# Computed Mutations of an Antibody Fv Against an EVE Domain-Containing Protein

## Starting design

The target was an EVE domain-containing protein, and the binder was an antibody Fv made of one heavy-chain and one light-chain variable domain. The structures and the effects of mutation were all computed; none was measured by experiment. Residues are numbered sequentially along each chain, not by an antibody numbering scheme.

Target sequence: MNYWLLKTEPEEYSWDDLIKDKKGIWDGVKGNQALNNISRIQIGDRVFIYHTGKERSIIGTAEITSDPYPDPTEKDNKYLVFQLVPTAKLERPVSLQKIKELANDDSDEEKDILKNWELVRQPRLSIVPVTYEQWKKVIDVSSNGSIR

Starting binder sequence: VH: DVQLQESGPSLVKPSQTLSLTCSVTGDSLIGGYWSWIRKFPGNRLEYMGYVDYNGDADYNPSLKSRISITRDTSKNQYYLDLNSVTTEDTATYYCANGYLTYWGQGTLVTVSA VL: DIVLTQSPATLSVTPGNSVSLSCRASQSVDNYLHWYQQKSHESPRLLIKYTRARNSGIPSRFRGRGRGTRFRLSINSVETEDFGMYFCQQSNDEPYTFGGGTKLEIK

Backbone model:
């Protein structure tokens, strides 16, 4: 099982839109590195849904429900799409700013997990690999934001 | 590890309301979907409905006028109310998460005079 | 409602042999077809989700295939622990529906 983070502009397609649709197709990805990452996606992989723009936050999670396949609306077969369903809204959104703060917090024994993450290092990458440790850290942060 | 546990009466009289509770441990109700399913005598399974992360519910149309699924996030519990039951509602009732990955053990409810 | 028709209703097999269970949908469910096992006095157990993805902890002898309206669950080299009921379930359209089940029993 692999983990990913998918970036979207919420004004164009938000996590709330995915919830309303109940199942979706992730399309419109054009970057070569992002398309290479899509080619490694498999049924059952887990994903974060990340809102770009002013929000810059991880909002919810989803599950991949198909292998990647060529976009039937494109003439070039290199443009891959895949199906997914929403699974959960994070208890609290996890902002990129919070992730960067944790990545640079010398008192955080897990800071290197976040510091090396492509979400931090490659801001233009729209399909981002996530390690299991990065996944767990984000989930913990989303829950700890509600616990004092 | 997520665990779900049904509780409630095992015997209900016709015309009454069947009320069941599902207690969830190992995960929070706040972020997910939570379902009720029943299994009739003769191995027929029926998806009854769910409550979502906003607390909104969606129901099988066959039950829509009689069913209510609600939650209490402070107790990490969600509930089934089925009104105006008949003997046809005799079944084993299961709670489960929204993608039916985790199931409770089930509770047999008999509707009988 | 989407009707799922499972066949056969009962399948008798000697342990060690392989079997294939069928599920047919009344209309396309794309790949949103899932398989469950239920043994006597137990809750349903998710085996396969989205046609072919094994759930965590499910042995590799369980394999799913299909798309659209025709689906199969294969069990290679049936073990004595595999006997019980098998149900398919679709999540393409609401309400979600289940098949009538196939009973796998010892020959």
């Amino acid at each position: 099982m692999n983990y990913w983070l998918l970036k979207t502009e919420p004004e164009e397609y938000s996590w709330d839109d995915l919830i309303k649709d109940k199942k979706g197709i992730w399309d419109g990805v054009k970057g070569n590195q992002a398309l290479n990452n899509i080619s490694r996606i498999q049924i059952g992989d887990r994903v974060f849904i990340y809102h770009t723009g002013k929000e810059r936050s991880i909002i919810g999670t989803a599950e991949i429900t198909s292998d990647p396949y060529p976009d039937p609306t494109e003439k070039d077969n290199k443009y891959l799409v895949f199906q997914l369903v929403p699974t959960a809204k994070l208890e609290r959104p996890v902002s990129l700013q919070k992730i960067k703060e944790l990545a640079n917090d010398d008192s955080d024994e897990e800071k290197d997990i976040l510091k090396n993450w492509e979400l931090v290092r490659q801001p233009r990458l729209s399909i981002v690999p996530v390690t299991y440790e990065q996944w767990k850290k984000v989930i913990d942060v989303s829950s700890n934001g509600s616990i004092r | 590890d997520v665990q779900l546990q049904e509780s409630g009466p095992s015997l209900v009289k016709p015309s009454q309301t069947l009320s069941l509770t599902c207690s969830v441990t190992g995960d929070s109700l706040i972020g997910g979907y939570w379902s009720w399913i029943r299994k009739f005598p003769g191995n027929r399974l029926e998806y009854m409905g769910y409550v979502d992360y906003n607390g909104d519910a969606d129901y099988n149309p066959s039950l829509k006028s009689r069913i209510s699924i609600t939650r209490d996030t402070s107790k990490n519990q969600y509930y089934l109310d089925l009104n105006s039951v008949t003997t046809e509602d005799t079944a084993t009732y299961y709670c489960a998460n929204g993608y039916l990955t985790y199931w409770g053990q089930g509770t047999l409810v008999t509707v009988s005079a | 409602d989407i009707v799922l028709t499972q066949s056969p209703a009962t399948l008798s097999v000697t342990p060690g042999n392989s079997v294939s269970l069928s599920c047919r949908a009344s209309q396309s469910v794309d790949n949103y077809l899932h398989w469950y096992q239920q043994k006597s006095h137990e809750s349903p157990r998710l085996l396969i989700k989205y046609t072919r993805a094994r759930n965590s902890g499910i042995p590799s002898r369980f394999r799913g295939r299909g798309r659209g309206t025709r689906f199969r669950l294969s069990i290679n080299s049936v073990e004595t622990e595999d006997f019980g009921m098998y149900f398919c379930q679709q999540s393409n359209d609401e309400p979600y529906t289940f098949g009538g089940g196939t009973k796998l029993e010892i020959k």

In the starting model, the heavy chain lay along target strand residues V85 to K89 and reached helix residue I19. Heavy-chain Y99 packed against V85, P86 and T87 and hydrogen-bonded to the backbone of P86. Heavy-chain Y33 and Y53 both packed on I19, and G31 paired with K89 backbone to backbone.

The light chain covered a more polar area. Its K49 and R52 formed salt bridges with target E63 and D67, and its E94 formed one with target K22. Light-chain Y50 packed on I43, E63 and T65 and hydrogen-bonded to E63, while N31 hydrogen-bonded to Q83 and to the backbone of T65.

Each mutant below was compared with the parent sequence, meaning the best design found up to that point.

## 1. G to Q at heavy-chain position 31, N to Q at light-chain position 31

The mutant carrying both mutations was predicted to be affinity-enhancing, and it became the parent sequence. Heavy-chain Q31 kept the backbone pairing with target K89 and added a side-chain hydrogen bond to the K89 backbone. Light-chain Q31 kept the hydrogen bonds of N31 to Q83 and the T65 backbone, and also packed on T65. Elsewhere, heavy-chain Y33 gained a hydrogen bond to the backbone of I19, while a few packing contacts were lost. The longer amide side chains probably helped by reaching further without giving up polarity, but the two mutations were not separated.

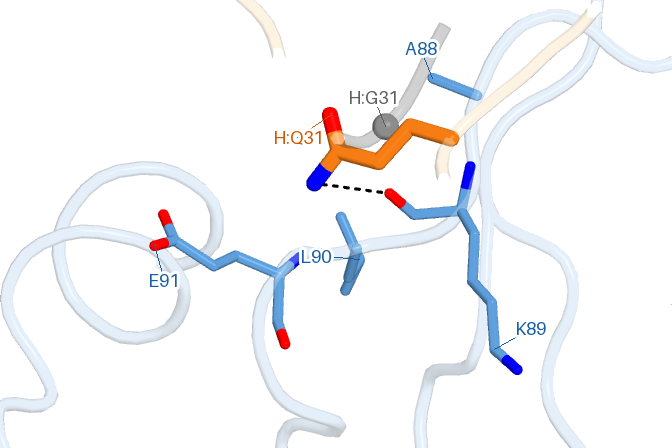
Close-up of G to Q at heavy-chain position 31, with the old side chain in gray, the new one in orange, and target residues A88, K89, L90 and E91 in blue. The close-ups each come from a single predicted structure, whose polar contacts are dashed; only those that persist from model to model count as bonds in the text.

## 2. N to F at light-chain position 92

After this mutation, the binder was predicted to hold on to the target about as tightly as the parent sequence did, so the parent was kept. N92 had made two hydrogen bonds to target K23, one from its backbone and one from its side chain. F92 kept only the backbone bond, as its hydrocarbon ring cannot form the other. The side-chain bond therefore seems to have added little to the predicted binding.

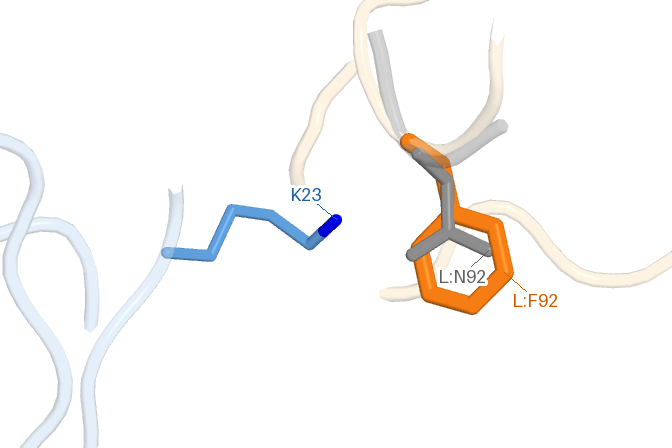
Close-up of N to F at light-chain position 92, with target residue K23.

## 3. Y to F at heavy-chain position 99, Y to H at light-chain position 50

The variant with both mutations was scored against the parent sequence, and its predicted binding was judged far worse. The parent stayed in place. Heavy-chain Y99 had packed on V85 and P86 and hydrogen-bonded to the P86 backbone; light-chain Y50 had packed on I43, E63 and T65 and hydrogen-bonded to E63. The mutant could not be placed on the target reliably, so it offers no new contacts to compare. Phenylalanine lacks the tyrosine hydroxyl and histidine has a smaller ring, so either change may have contributed.

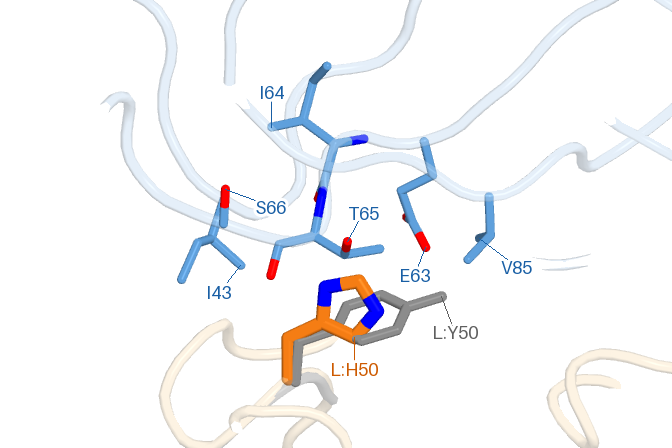
Close-up of Y to H at light-chain position 50, with the variant laid onto the earlier design's pose and target residues I43, E63, I64, T65, S66 and V85 shown.

## 4. Y to F at heavy-chain position 33, Q to N at light-chain position 31

This mutant was predicted to be affinity-neutral, and the parent sequence was unchanged. Heavy-chain Y33 had packed on I19 and hydrogen-bonded to its backbone, whereas F33 made no lasting contact with the target. Light-chain N31 kept the hydrogen bonds to Q83 and the T65 backbone but lost the packing on T65. Light-chain K49 and Y50 also lost packing on E63. As the prediction barely moved, the lost contacts were probably worth little in total.

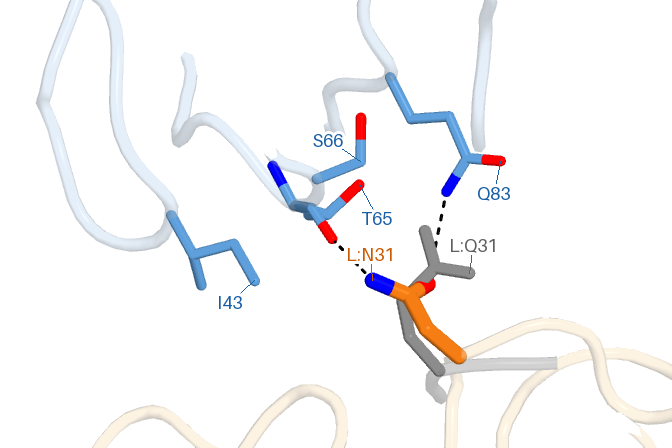
Close-up of Q to N at light-chain position 31, with target residues I43, T65, S66 and Q83.

## 5. K to H and Y to L at light-chain positions 49 and 50

After these two mutations, the binder was predicted to hold on to the target far more loosely than the parent sequence did, and the parent was retained. Both original residues engaged target E63: K49 by a salt bridge and packing, Y50 by a hydrogen bond and packing. Y50 also packed on I43 and T65. No trustworthy placement emerged for the mutant. Leucine cannot hydrogen-bond through its side chain, and histidine carries a positive charge less dependably than lysine, so the pair probably left E63 poorly matched.

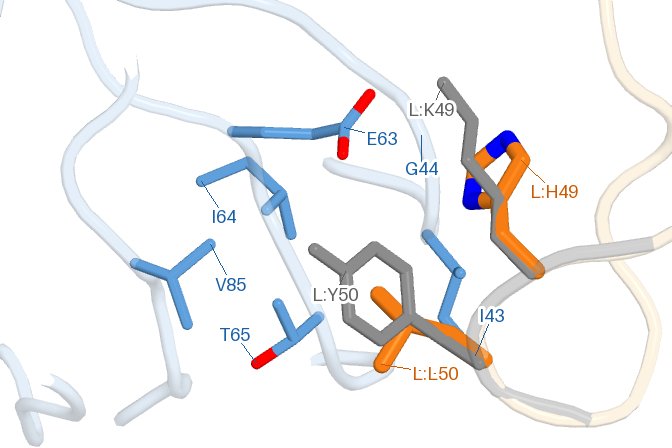
Close-up of K to H at position 49 and Y to L at position 50 of the light chain, with the variant laid onto the earlier design's pose and target residues I43, G44, E63, I64, T65 and V85 shown.

## 6. Y to N at heavy-chain position 50

The variant was scored against the parent sequence, and its predicted binding was judged better. It became the new parent. Y50 had hydrogen-bonded to target K22, and the smaller N50 did the same. The other changes lay in the first heavy-chain loop: L29 now packed on A88, L90 and I139, while Q31 lost both of its hydrogen bonds with K89. These contacts do not settle why the prediction improved; they show only that a tyrosine was not needed to reach K22.

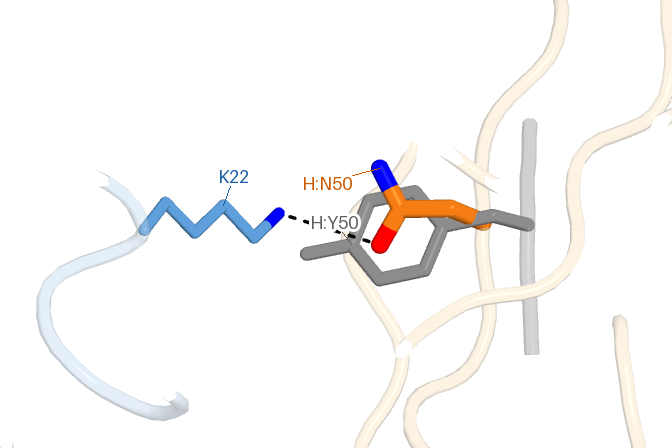
Close-up of Y to N at heavy-chain position 50, with target residue K22.

## 7. Y to F at heavy-chain position 33, Q to N at light-chain position 31

Tried again on the new parent sequence, this pair gave a mutant predicted to be affinity-neutral, and it was not carried forward. Heavy-chain Y33 now packed on I19, K22 and P86 and hydrogen-bonded to the I19 backbone; F33 kept only the packing on K22. Light-chain N31 again kept both hydrogen bonds and lost the packing on T65. Heavy-chain N50 lost its bond to K22, while heavy-chain I30 gained packing on E91. An aromatic ring at heavy-chain position 33 may be enough even without the hydroxyl.

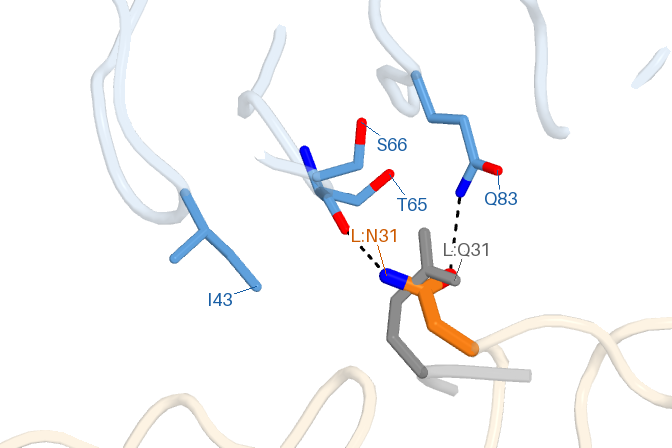
Close-up of Q to N at light-chain position 31 on the later parent, with target residues I43, T65, S66 and Q83.

## 8. L to F at heavy-chain position 29, K to R at light-chain position 49

After both mutations, the binder was predicted to hold on to the target about as tightly as the parent sequence did, and the parent stayed the same. Heavy-chain F29 packed on A88, L90 and I139, just as L29 had. Light-chain R49 preserved the salt bridge and packing with E63, although neighboring Y50 lost its hydrogen bond to E63. Each replacement kept the character of the original, one hydrophobic and the other positively charged, which probably explains the small effect.

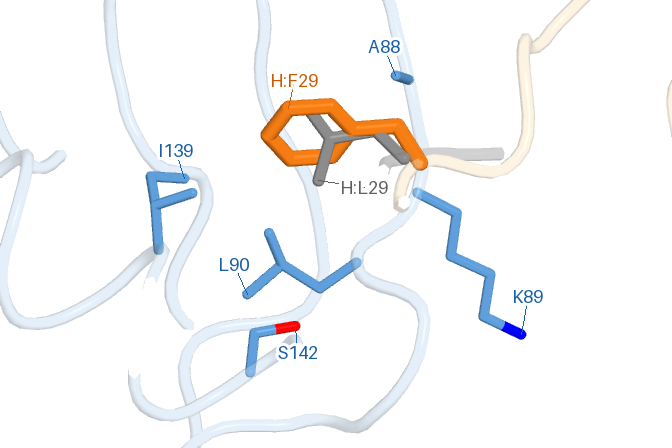
Close-up of L to F at heavy-chain position 29, with target residues A88, K89, L90, I139 and S142.

## 9. R to Y and Y to K at light-chain positions 52 and 96

The variant with both mutations was scored against the parent sequence, and its predicted binding was judged worse. The parent was kept. Y52 still packed on I43, but a hydrogen bond to D67 replaced the salt bridge made by R52. Y96 had only grazed K22, and K96 made no stable contact. Light-chain E94 also lost its salt bridge with K22. Losing a positive charge opposite D67 and adding one near K22 are both plausible causes, and the pair does not tell them apart.

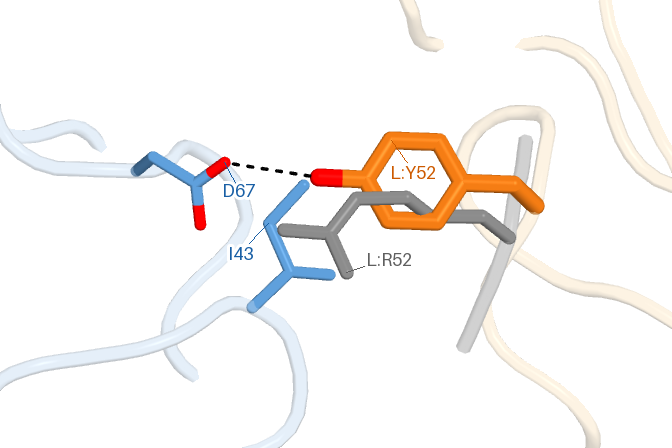
Close-up of R to Y at light-chain position 52, with target residues I43 and D67.

## 10. Y to S at heavy-chain position 33, Y to E at light-chain position 50

This mutant was predicted to be strongly affinity-reducing, and the parent sequence remained. Heavy-chain Y33 had packed on I19, K22 and P86 and hydrogen-bonded to the I19 backbone; light-chain Y50 had packed on I43, E63 and T65 and hydrogen-bonded to E63. The mutant's position on the target could not be modelled with confidence. Glutamate at light-chain position 50 would probably be repelled by the like charge of E63, though the loss of the ring at heavy-chain position 33 may also have mattered.

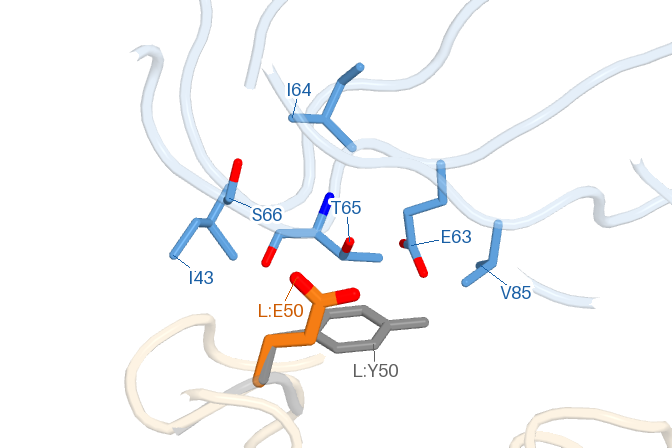
Close-up of Y to E at light-chain position 50, with the variant laid onto the earlier design's pose and target residues I43, E63, I64, T65, S66 and V85 shown.

## 11. L to P at heavy-chain position 29

After this mutation, the binder was predicted to hold on to the target about as tightly as the parent sequence did, and the parent was not replaced. L29 had packed on A88, L90 and I139; P29 held no lasting contact, though neighboring I30 gained packing on E91. The L29 contacts therefore seem dispensable, which also makes them a doubtful explanation for the gain seen with N50.

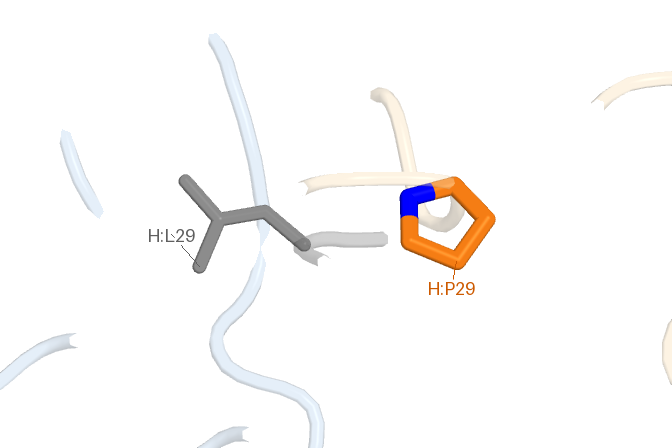
Close-up of L to P at heavy-chain position 29, with the old binder laid onto the new pose and no target residue close enough to be drawn.

## 12. Q to Y and Y to F at light-chain positions 31 and 96

The variant with both mutations was scored against the parent sequence, and its predicted binding was judged equivalent. The parent carried on. Y31 exchanged the hydrogen bonds of Q31 to Q83 and the T65 backbone for one to D67, and packed on I43, T65 and S66. Light-chain D30 took up a hydrogen bond to Q83, but Y50 lost its packing on I43 and its bond to E63. F96 made no stable contact. New contacts around Y31 probably offset those lost nearby.

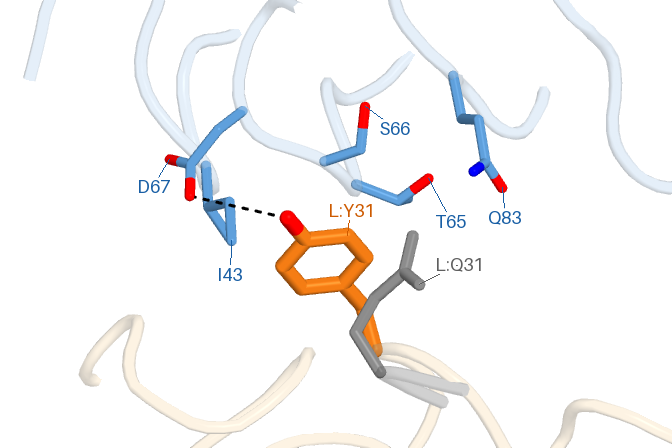
Close-up of Q to Y at light-chain position 31, with target residues I43, T65, S66, D67 and Q83.

## 13. Y to P and Y to G at heavy-chain positions 33 and 99

This mutant was predicted to be affinity-reducing, and the parent sequence was kept. Y33 had packed on I19, K22 and P86, and Y99 on V85, P86 and T87; each also hydrogen-bonded to target backbone, at I19 and P86 respectively. Neither P33 nor G99 made a lasting contact, and L29 lost its packing as well. Removing two aromatic side chains probably left the hydrophobic surface around P86 poorly covered.

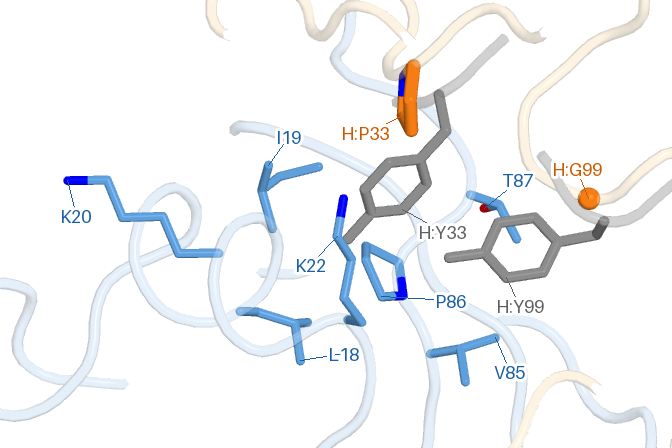
Close-up of Y to P at position 33 and Y to G at position 99 of the heavy chain, with target residues L18, I19, K20, K22, V85, P86 and T87.

## 14. G to V at heavy-chain position 32, N to F at light-chain position 92

After both mutations, the binder was predicted to hold on to the target more tightly than the parent sequence did, and it became the new parent. Heavy-chain V32 kept the backbone pairing of G32 with T87 and added packing on W15, I19, P86, T87 and A88. Light-chain F92 kept only its backbone bond to K23. Heavy-chain Y53 lost its packing on W15 and its hydrogen bond to D16. N to F at position 92 had been neutral alone on an earlier parent, so the gain more likely came from valine covering a largely hydrophobic patch.

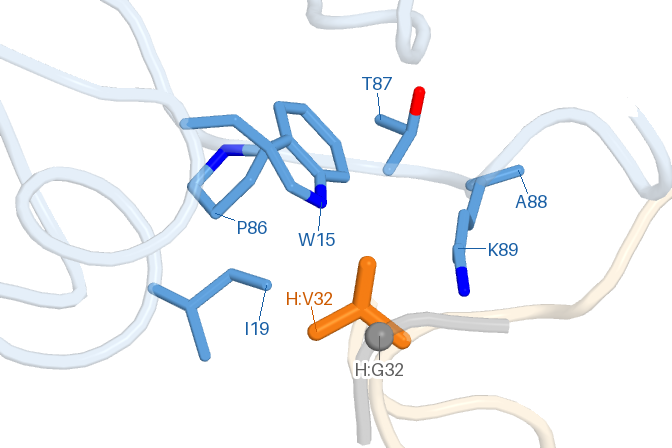
Close-up of G to V at heavy-chain position 32, with target residues W15, I19, P86, T87, A88 and K89.

## Final design

The last mutant was the best overall, with predicted binding far better than that of the starting design. It carried heavy-chain Q31, V32 and N50, and light-chain Q31 and F92.

Final binder sequence: VH: DVQLQESGPSLVKPSQTLSLTCSVTGDSLIQVYWSWIRKFPGNRLEYMGNVDYNGDADYNPSLKSRISITRDTSKNQYYLDLNSVTTEDTATYYCANGYLTYWGQGTLVTVSA VL: DIVLTQSPATLSVTPGNSVSLSCRASQSVDQYLHWYQQKSHESPRLLIKYTRARNSGIPSRFRGRGRGTRFRLSINSVETEDFGMYFCQQSFDEPYTFGGGTKLEIK

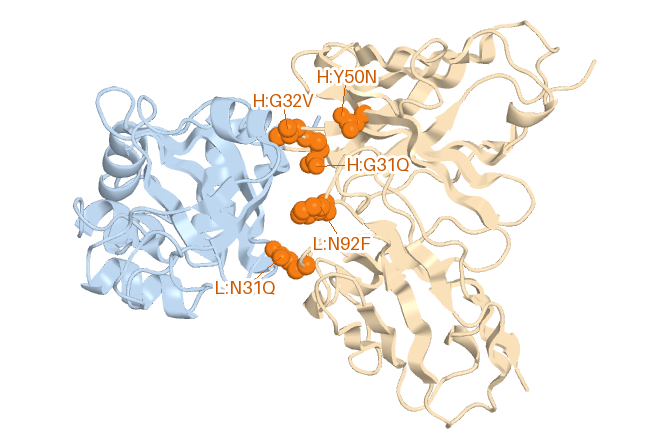
The whole final complex, with the target in pale blue, the binder in pale orange, and the side chains that differ from the start as orange spheres.

## What this target wants from a binder

The predictions favor a hydrophobic and aromatic heavy-chain surface against I19 and the V85 to A88 strand. Valine at position 32 suits this area while keeping its backbone pairing. Tyrosine at position 99 is best kept, since both mutants that changed it fared worse, though each carried a second mutation. At position 33, tyrosine and phenylalanine were both tolerated, whereas serine and proline appeared only in losing pairs. Position 50 favors asparagine over tyrosine, for reasons the contacts leave open. Position 29 is permissive: leucine, phenylalanine and proline scored alike.

On the light chain, the predictions favor positive charge opposite the target's acidic residues: lysine or arginine at position 49 facing E63, and arginine at position 52 facing D67. Tyrosine at position 50 looks most worth protecting. Histidine, leucine and glutamate there all coincided with large predicted losses, though never as single mutations. Position 31 accepts asparagine, glutamine or tyrosine, and position 92 accepts asparagine or phenylalanine.

The changes to avoid are an acidic residue beside E63, loss of the positive charge facing D67, extra positive charge near K22, and removal of the heavy-chain tyrosines that cover I19 and P86.